# A minibinder against ClpC1

The target is the ATP-dependent Clp protease ATP-binding subunit ClpC1 from Micrococcaceae.

Target sequence: MFERFASDTRRIVGYAMDEARDSGDRRLGTEHLLLGALHEPTATGVLGVTLQQAHAAAACLDAAALQAVGLSVAGFEPTSKPAPGRKPPFSSGAKAVMATMVHRATRQHAKEITTADLLLSLLEREEQDPVTALLAAMNVDRDAVRQRLAAPL

Starting binder sequence: MSLEEEKKYLIKQFIRLIERLVNQGEDGKEKGKEIKKQVEENIEKARKEAKNPKLSPPFRLKAKIEADLLSDFVKELEELLK

Modelled complex:
């Protein structure tokens, strides 16, 4: 289906699958695509954050969500998880990101779908999207990242 | 994002955390039901605080707003945990 992915982009999708499995989520979401991307130096360089910062920010968002409903329970992690090995399906948001990547590369007559295409597509997500919240929690300036991707290096 | 939009986002993220628990199986669903009960208790506590004359008026108003906001999402929680 996405046989024209560059090698690093293909690795990112694999990493995103691992992130979704490790979280116990039923679906691979836009936040997992961002976490997958942060396994690669291109994405950490462009975004200016590390994978460790992103995992910490995701945990902080979970803690903040508990506090918003009046809970302050640390260690919210469930004790039972699905067996590893099953590929979680893409969420509707993650499918939209994937479609946007393909459309962007096709309109530009690109030979490969790149990590930049993925990052730009993630940055197009709406304000309430999980990936947008994760970027905000890490204090990533979306406009600055767009400028770096438009004029890399 | 405004403060109101941020809080609404965080409540929606909480619903996603419960969805994550349900996705992990029946043990996760049972834990989700326990958490829902705790949220309902927090709503009841906040409504009592909103009417407590020993608390300052600003604190009572904050408690009322919190209770009303959380009540709006309890129906969504019930459907998710069915």
């Amino acid at each position: 289906m996405f046989e024209r992915f560059a090698s690093d982009t293909r690795r990112i999708v694999g990493y995103a699958m691992d992130e979704a499995r490790d979280s116990g989520d039923r679906r691979l979401g836009t936040e997992h695509l961002l976490l997958g991307a942060l396994h690669e130096p291109t994405a950490t360089g462009v975004l200016g954050v590390t994978l460790q910062q992103a995992h910490a920010a995701a945990a902080c968002l979970d803690a903040a969500a508990l506090q918003a409903v009046g809970l302050s329970v640390a260690g919210f992690e469930p004790t039972s998880k699905p067996a590893p090995g099953r590929k979680p399906p893409f969420s509707s948001g993650a499918k939209a990101v994937m479609a946007t990547m393909v459309h962007r590369a096709t309109r530009q007559h690109a030979k490969e779908i790149t990590t930049a295409d993925l990052l730009l597509s993630l940055l197009e997500r709406e304000e309430q999207d999980p990936v947008t919240a994760l970027l905000a929690a890490m204090n990533v300036d979306r406009d600055a990242v767009r400028q770096r991707l438009a004029a890399p290096l | 994002m405004s403060l109101e939009e941020e809080k609404k986002y965080l409540i929606k993220q909480f619903i996603r955390l419960i969805e994550r628990l349900v996705n992990q199986g029946e043990d996760g669903k049972e834990k989700g039901k326990e958490i829902k009960k705790q949220v309902e208790e927090n709503i009841e506590k906040a409504r009592k605080e909103a009417k407590n004359p020993k608390l300052s008026p600003p604190f009572r108003l904050k408690a009322k707003i919190e209770a009303d906001l959380l009540s709006d999402f309890v129906k969504e929680l019930e459907e998710l945990l069915k």

All structures and effects on binding described here were computed, not measured.

## The nonpolar face of helix 1 and its edges

Step 1 made L10A/F14Q in the binder's first helix. Leu10 had rested on the target's Ala64, Ala65 and Ala68, and Phe14 on its Ala65, Leu66, Val69 and Leu71. The pair was expected to reduce affinity greatly. No reliable binding arrangement emerged, plausibly because a methyl group and a polar amide covered this greasy surface poorly.

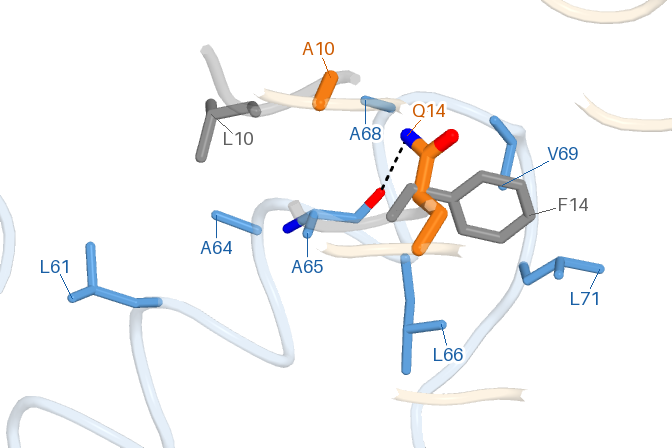
L10A/F14Q near target Ala64, Ala65, Leu66, Ala68, Val69 and Leu71, with old side chains gray, new ones orange and target residues blue. These views use one predicted model apiece and draw its polar contacts as dashes; the text follows the consensus of the predictions, so the two can differ.

Step 2 tried Q24R/E66M. Binder Gln24 had touched target Pro82, while binder Glu66 had no lasting partner. Affinity was expected to fall. The variant's placement was uncertain, so contacts could not explain why.

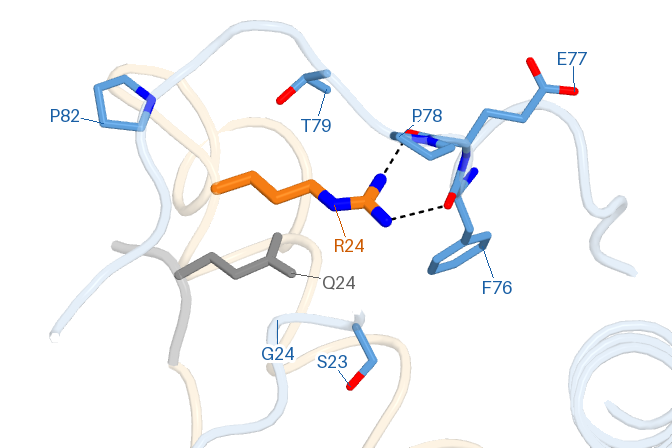
Q24R near target Phe76, Thr79 and Pro82.

In step 3, L10I/N23K changed the binder's leucine on the alanine patch and its Asn23, which had hydrogen-bonded to the target's Gly24 backbone and touched Arg26. This was expected to reduce affinity. Ile10 reached only target Ala68, and Lys23 bonded to the target's Asp25 backbone instead. Poorer coverage by the branched isoleucine may have outweighed contacts gained elsewhere.

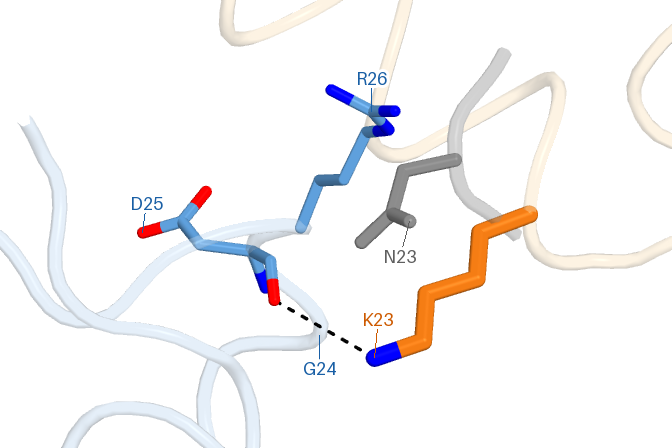
N23K beside target Gly24, Asp25 and Arg26.

Step 4, Q24R/E66R, again replaced the binder's Gln24, beside target Pro82, and its unengaged Glu66. A drop in affinity was expected, and the complex could not be modelled reliably. Arg24, shared with step 2, was the natural suspect, though it was never tested alone.

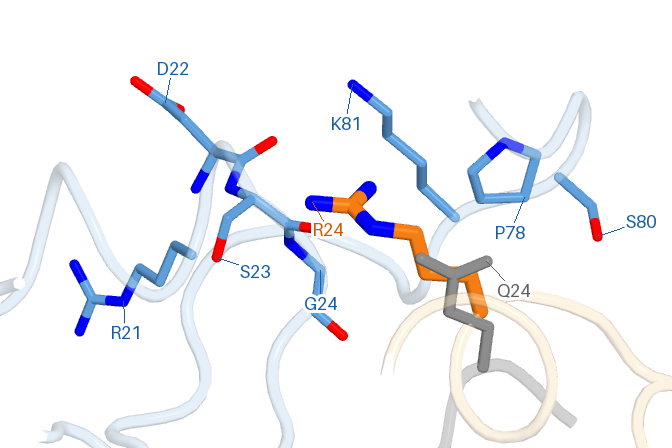
Q24R laid onto the earlier design's pose, near target Asp22, Ser23, Gly24 and Lys81.

Step 5 combined L10Y/N42V/L70R. Binder Leu10 had covered the target's alanines, Asn42 had hydrogen-bonded to the target backbone at Val69 and Gly70, and Leu70 had touched target Val69. Together they were expected to reduce affinity. Tyr10 kept the alanine contacts and Arg70 bonded to the target backbone at Ala68 and Val69, but Val42 merely touched Gly70. Losing the asparagine's bonds may have been costly, since valine's side chain cannot make them.

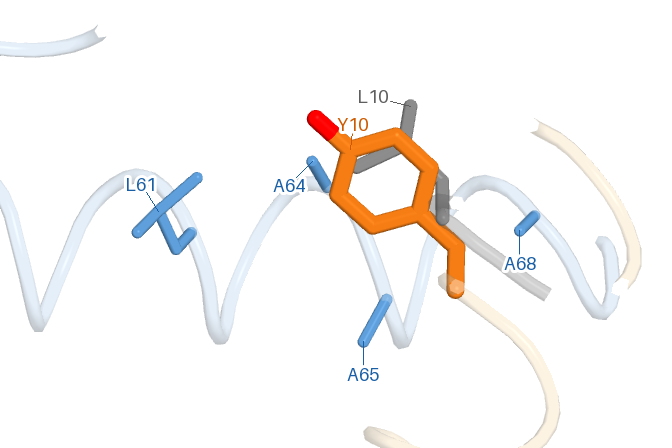
L10Y over target Ala64, Ala65 and Ala68.

Step 6 introduced F14R/R16P, replacing the binder's ring on the nonpolar patch and an arginine that had formed a salt bridge with target Glu31. The expected loss of affinity was large. No trustworthy complex was obtained. A charge on a greasy surface and a proline within a helix were both plausible causes.

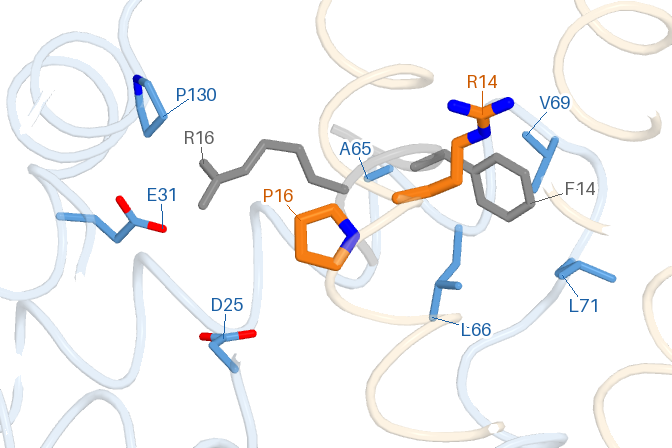
F14R/R16P near target Glu31, Ala65, Leu66, Val69 and Leu71.

Step 7, L10A/Q38Y, altered binder Leu10 on the alanine patch and Gln38, which had lain against target Leu71. It was expected to reduce affinity sharply. The binder found no dependable position, as in step 1, suggesting that alanine was too small at position 10, although Tyr38 may have contributed.

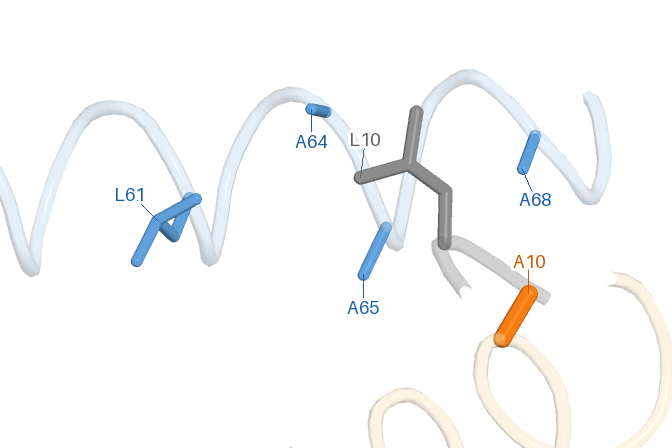
L10A facing target Ala64, Ala65 and Ala68.

## Helix 2 and the target's acidic patch

Step 8 made E5K/I35V. Binder Glu5 had no regular target contact, and Ile35 had touched target Phe76. Affinity was expected to stay about the same, so the starting design remained the running best. Lys5 grazed target Gln128 and Val35 still reached Phe76, suggesting that the smaller nonpolar side chain sufficed.

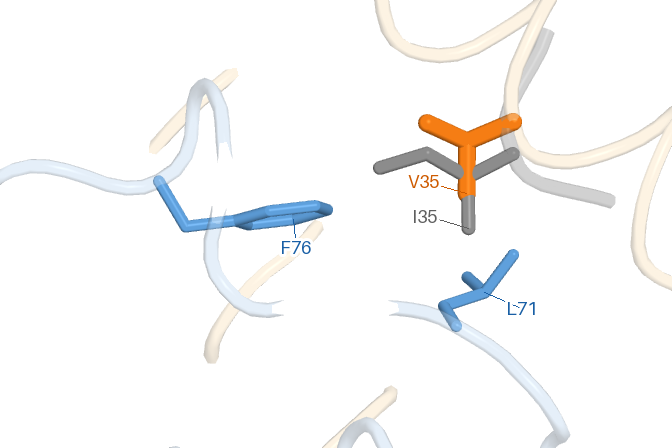
I35V near target Leu71 and Phe76.

In step 9, R16M/L17I replaced the binder's salt-bridge partner for target Glu31 and a leucine lying against target Asp62, Leu66 and Phe76. The pair was expected to reduce affinity. The modelled arrangement was unreliable, but methionine cannot form a salt bridge, and isoleucine, branched close to the backbone, may have fitted less well.

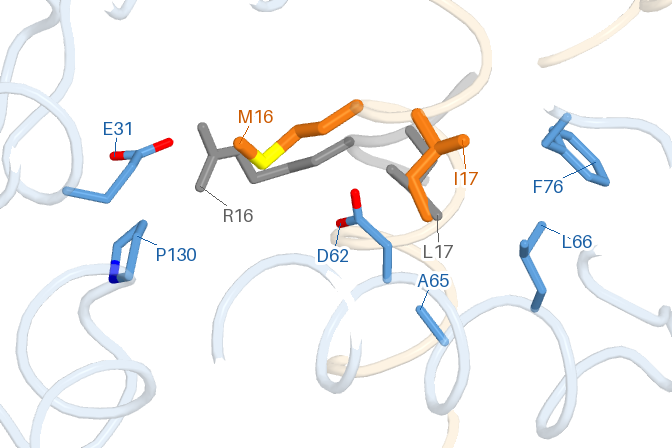
R16M/L17I near target Glu31, Asp62, Leu66 and Phe76.

Step 10 tried Q13R/V39I. Binder Gln13 had touched target Ala65, and Val39 had only brushed target Val69 and Leu71. This was expected to enhance affinity greatly, and it became the running best. Arg13 formed salt bridges with target Glu31 and Asp62, hydrogen-bonded to the Ala58 backbone and lay along Leu61 and Ala65. Ile39 settled against target Val69 and Leu71. Arginine's long nonpolar stem and charged tip seemed well matched to this mixed surface, though the substitutions were not separated.

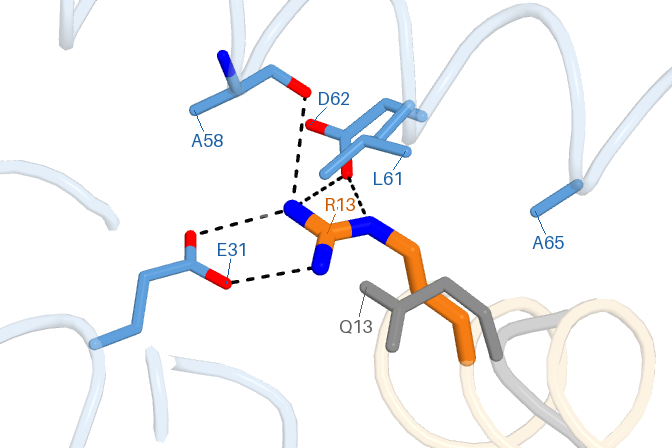
Q13R among target Glu31, Ala58, Leu61, Asp62 and Ala65.

Step 11 applied R13E/L17Y/E19D. Besides Arg13 with its salt bridges, it changed binder Leu17, against target Asp62, Leu66 and Phe76, and Glu19, paired with target Arg26. A steep fall in affinity was expected. Tyr17 and Asp19 kept their predecessors' partners, whereas Glu13 only skimmed target Ala65. Lost salt bridges and repulsion from the target's acids were the likeliest explanation.

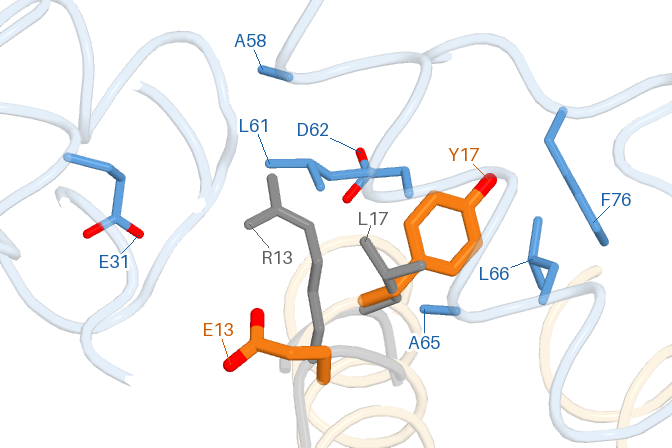
R13E/L17Y near target Glu31, Asp62, Ala65, Leu66 and Phe76.

## Helices 1 and 3 around the target's Ala68 and Val69

Step 12 made F14Y/N23S. Binder Phe14 had spanned target Ala65, Leu66, Val69 and Leu71, while Asn23 had engaged target Gly24, Arg26 and Arg86. It was expected to reduce affinity. Tyr14 hydrogen-bonded to the target's Ala65 backbone but lost Leu66 and Leu71, and Ser23 kept only the Gly24 bond. The added hydroxyl may have shifted the ring off part of its nonpolar seat.

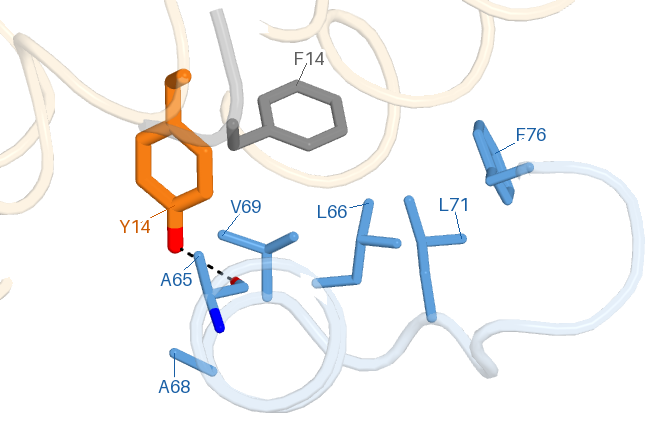
F14Y near target Ala65, Leu66, Val69 and Leu71.

In step 13, Y9F/E66R changed binder Tyr9, which had touched target Pro130 and Ala133, and the still unengaged Glu66. Affinity was expected to rise, and both substitutions joined the running best. Phe9 kept the contact with target Ala133, Arg66 hydrogen-bonded to the target's Ala68 backbone, and binder Phe73 also reached Ala68. The longer reach of arginine may have helped. The gain also strengthened the suspicion that Arg24 was responsible in step 4.

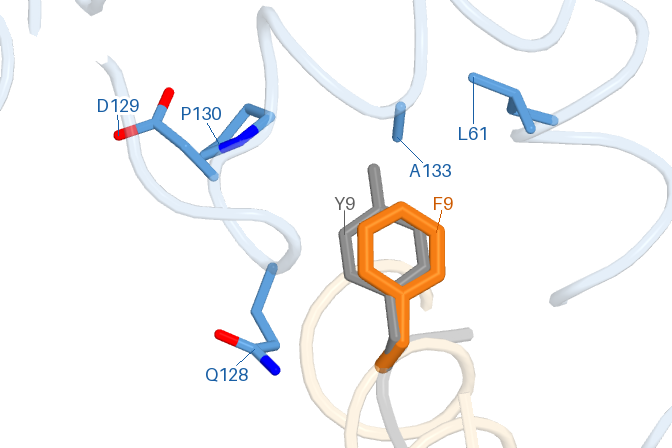
Y9F near target Gln128, Pro130 and Ala133.

Step 14 tested R20N/F73Y. Binder Arg20 had formed salt bridges with target Asp25 and Asp62 and bonded to the Ser23 backbone, while Phe73 had touched target Ala68 and Val69. These substitutions were expected to reduce affinity. Asn20 hydrogen-bonded to target Asp25 but made no salt bridge, and Tyr73 touched only Val69. A short, neutral amide probably could not stand in for arginine between the acids.

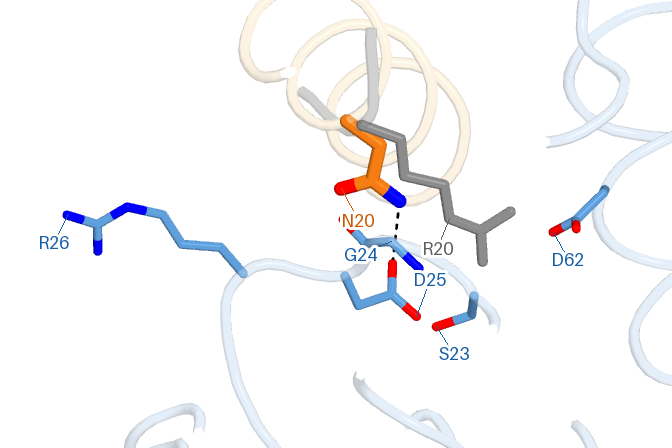
R20N near target Ser23, Gly24, Asp25 and Asp62.

Step 15 combined L10N/I11V/A46L. Binder Leu10 had rested on target Ala64 and Ala65, whereas Ile11 and Ala46 had no steady partners. The trio was expected to reduce affinity markedly. Asn10 touched target Ala65 and Ala68, and the other new residues stayed unengaged. Burying an amide against methyl groups was probably unfavorable.

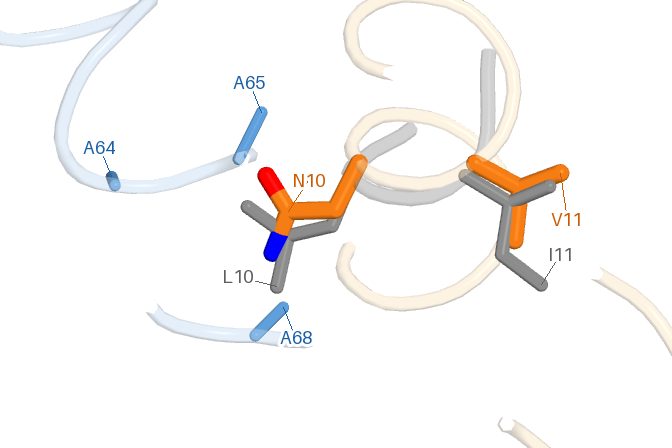
L10N/I11V near target Ala64, Ala65 and Ala68.

Step 16, L10N/L70I, changed the same binder leucine along with Leu70, which had touched target Val69. Lower affinity was expected. Ile70 kept that contact and Asn10 again met target Ala65 and Ala68, so the polar residue on the nonpolar patch remained the likelier cause.

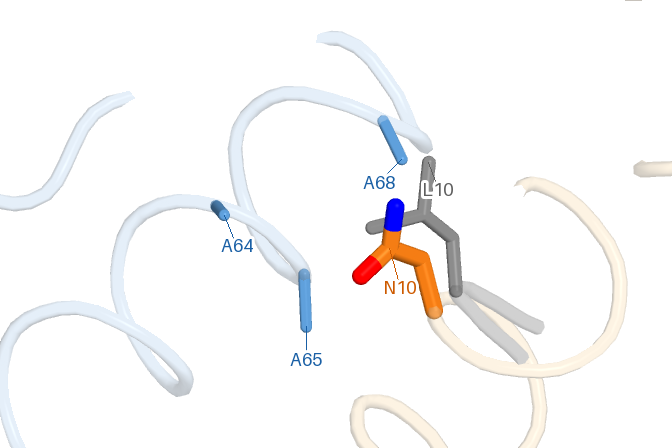
L10N beside target Ala64, Ala65 and Ala68.

Step 17 paired L10N/I11V, again replacing binder Leu10 on the target's alanines and its unengaged neighbor. Here the expected reduction in affinity was large. Asn10 sat as before, and binder Arg66 lost its backbone bond. A46L was therefore not needed for step 15's large loss. The milder result in step 16 suggested that Val11 hurt or Ile70 helped, though the contacts did not settle which.

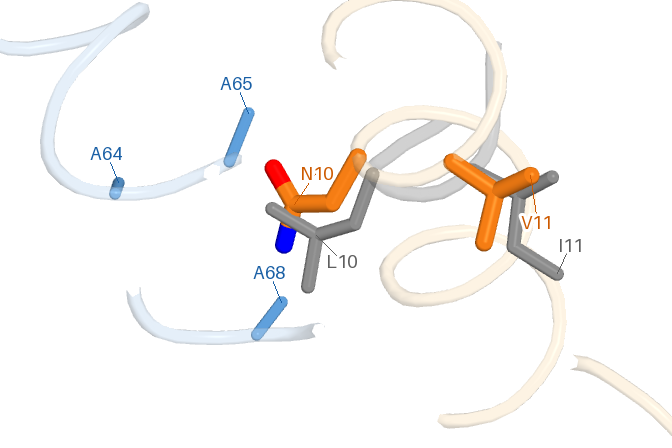
L10N/I11V facing target Ala64, Ala65 and Ala68.

Step 18, F14Y/F73Y, added hydroxyls to binder Phe14, then on target Leu66 and Val69, and Phe73, on target Ala68 and Val69. Affinity was expected to drop substantially. Tyr14 exchanged target Leu66 for Leu71, Tyr73 lost Ala68, and binder Ile39 and Arg66 also lost contacts. The hydroxyls may have disturbed the close fit around target Val69.

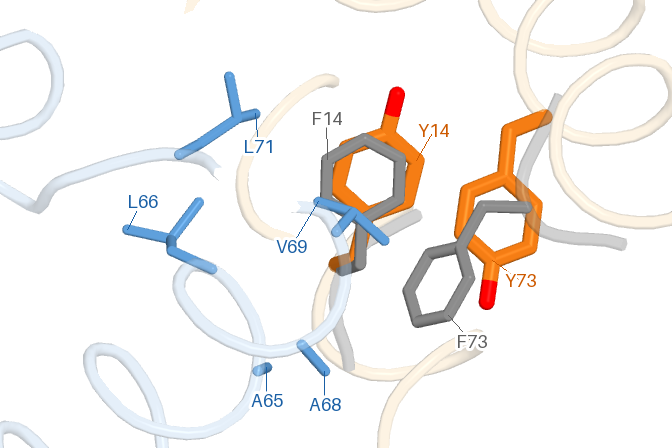
F14Y/F73Y around target Leu66, Ala68, Val69 and Leu71.

Step 19 made E34K/I39V/L70I. Binder Glu34 had no steady partner, while Ile39 and Leu70 had both touched target Val69. The combination was expected to enhance affinity and became the running best. Lys34 stayed unengaged, Val39 touched target Val69 and Leu71, and Ile70 kept Val69. Binder Leu10 regained target Ala68, though Arg66 lost its bond. A subtly better nonpolar fit was possible, but the contacts did not clearly explain the gain. The return to Val39 suggested that Arg13 had driven step 10.

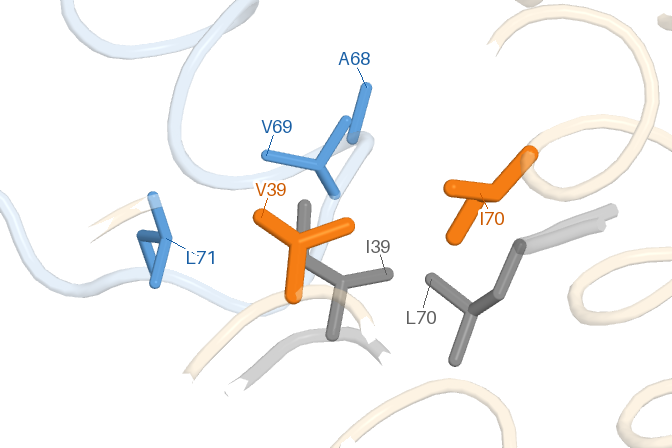
I39V/L70I near target Ala68, Val69 and Leu71.

## The whole interface

The design from step 19 was the best overall, carrying Y9F/Q13R/E34K/E66R/L70I. Its interface was modelled with confidence, and it was expected to have much higher affinity than the starting design.

Final binder sequence: MSLEEEKKFLIKRFIRLIERLVNQGEDGKEKGKKIKKQVEENIEKARKEAKNPKLSPPFRLKAKIRADLISDFVKELEELLK

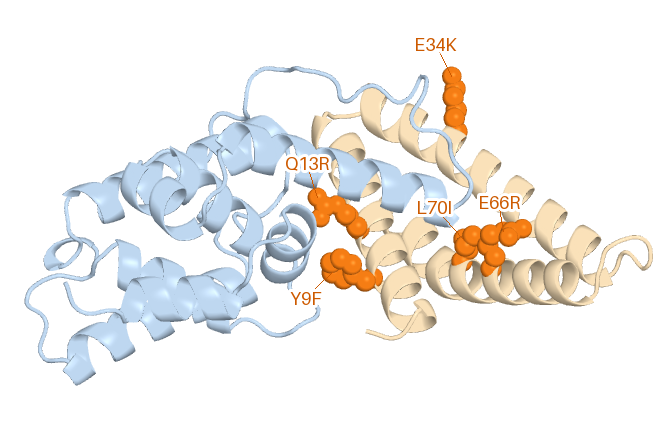
The final complex, with the target pale blue, the binder pale orange and side chains that differ from the start as orange spheres.

The predictions favored a binder whose first helix served both a nonpolar and an acidic surface. For the target's nonpolar stretch from Ala64 to Leu71, they favored binder Leu10, Phe14 and Leu17, supported by Val39 and Ile70 around target Val69 and by Asn42 bonding to the backbone. For the target's Asp25, Glu31 and Asp62, they favored long, positive side chains: binder Arg13, Arg16 and Arg20. At the margins, binder Phe9 covered target Ala133, Glu19 paired with target Arg26, and Asn23 bonded to the target's Gly24 backbone.

The predictions disfavored variants with small or polar residues at binder position 10, polar groups at 14 or 73, no positive charge at 13, 16 or 20, or arginine at 24. Because substitutions always came in groups, these preferences were inferred from patterns, most firmly at the repeatedly varied positions 10 and 14.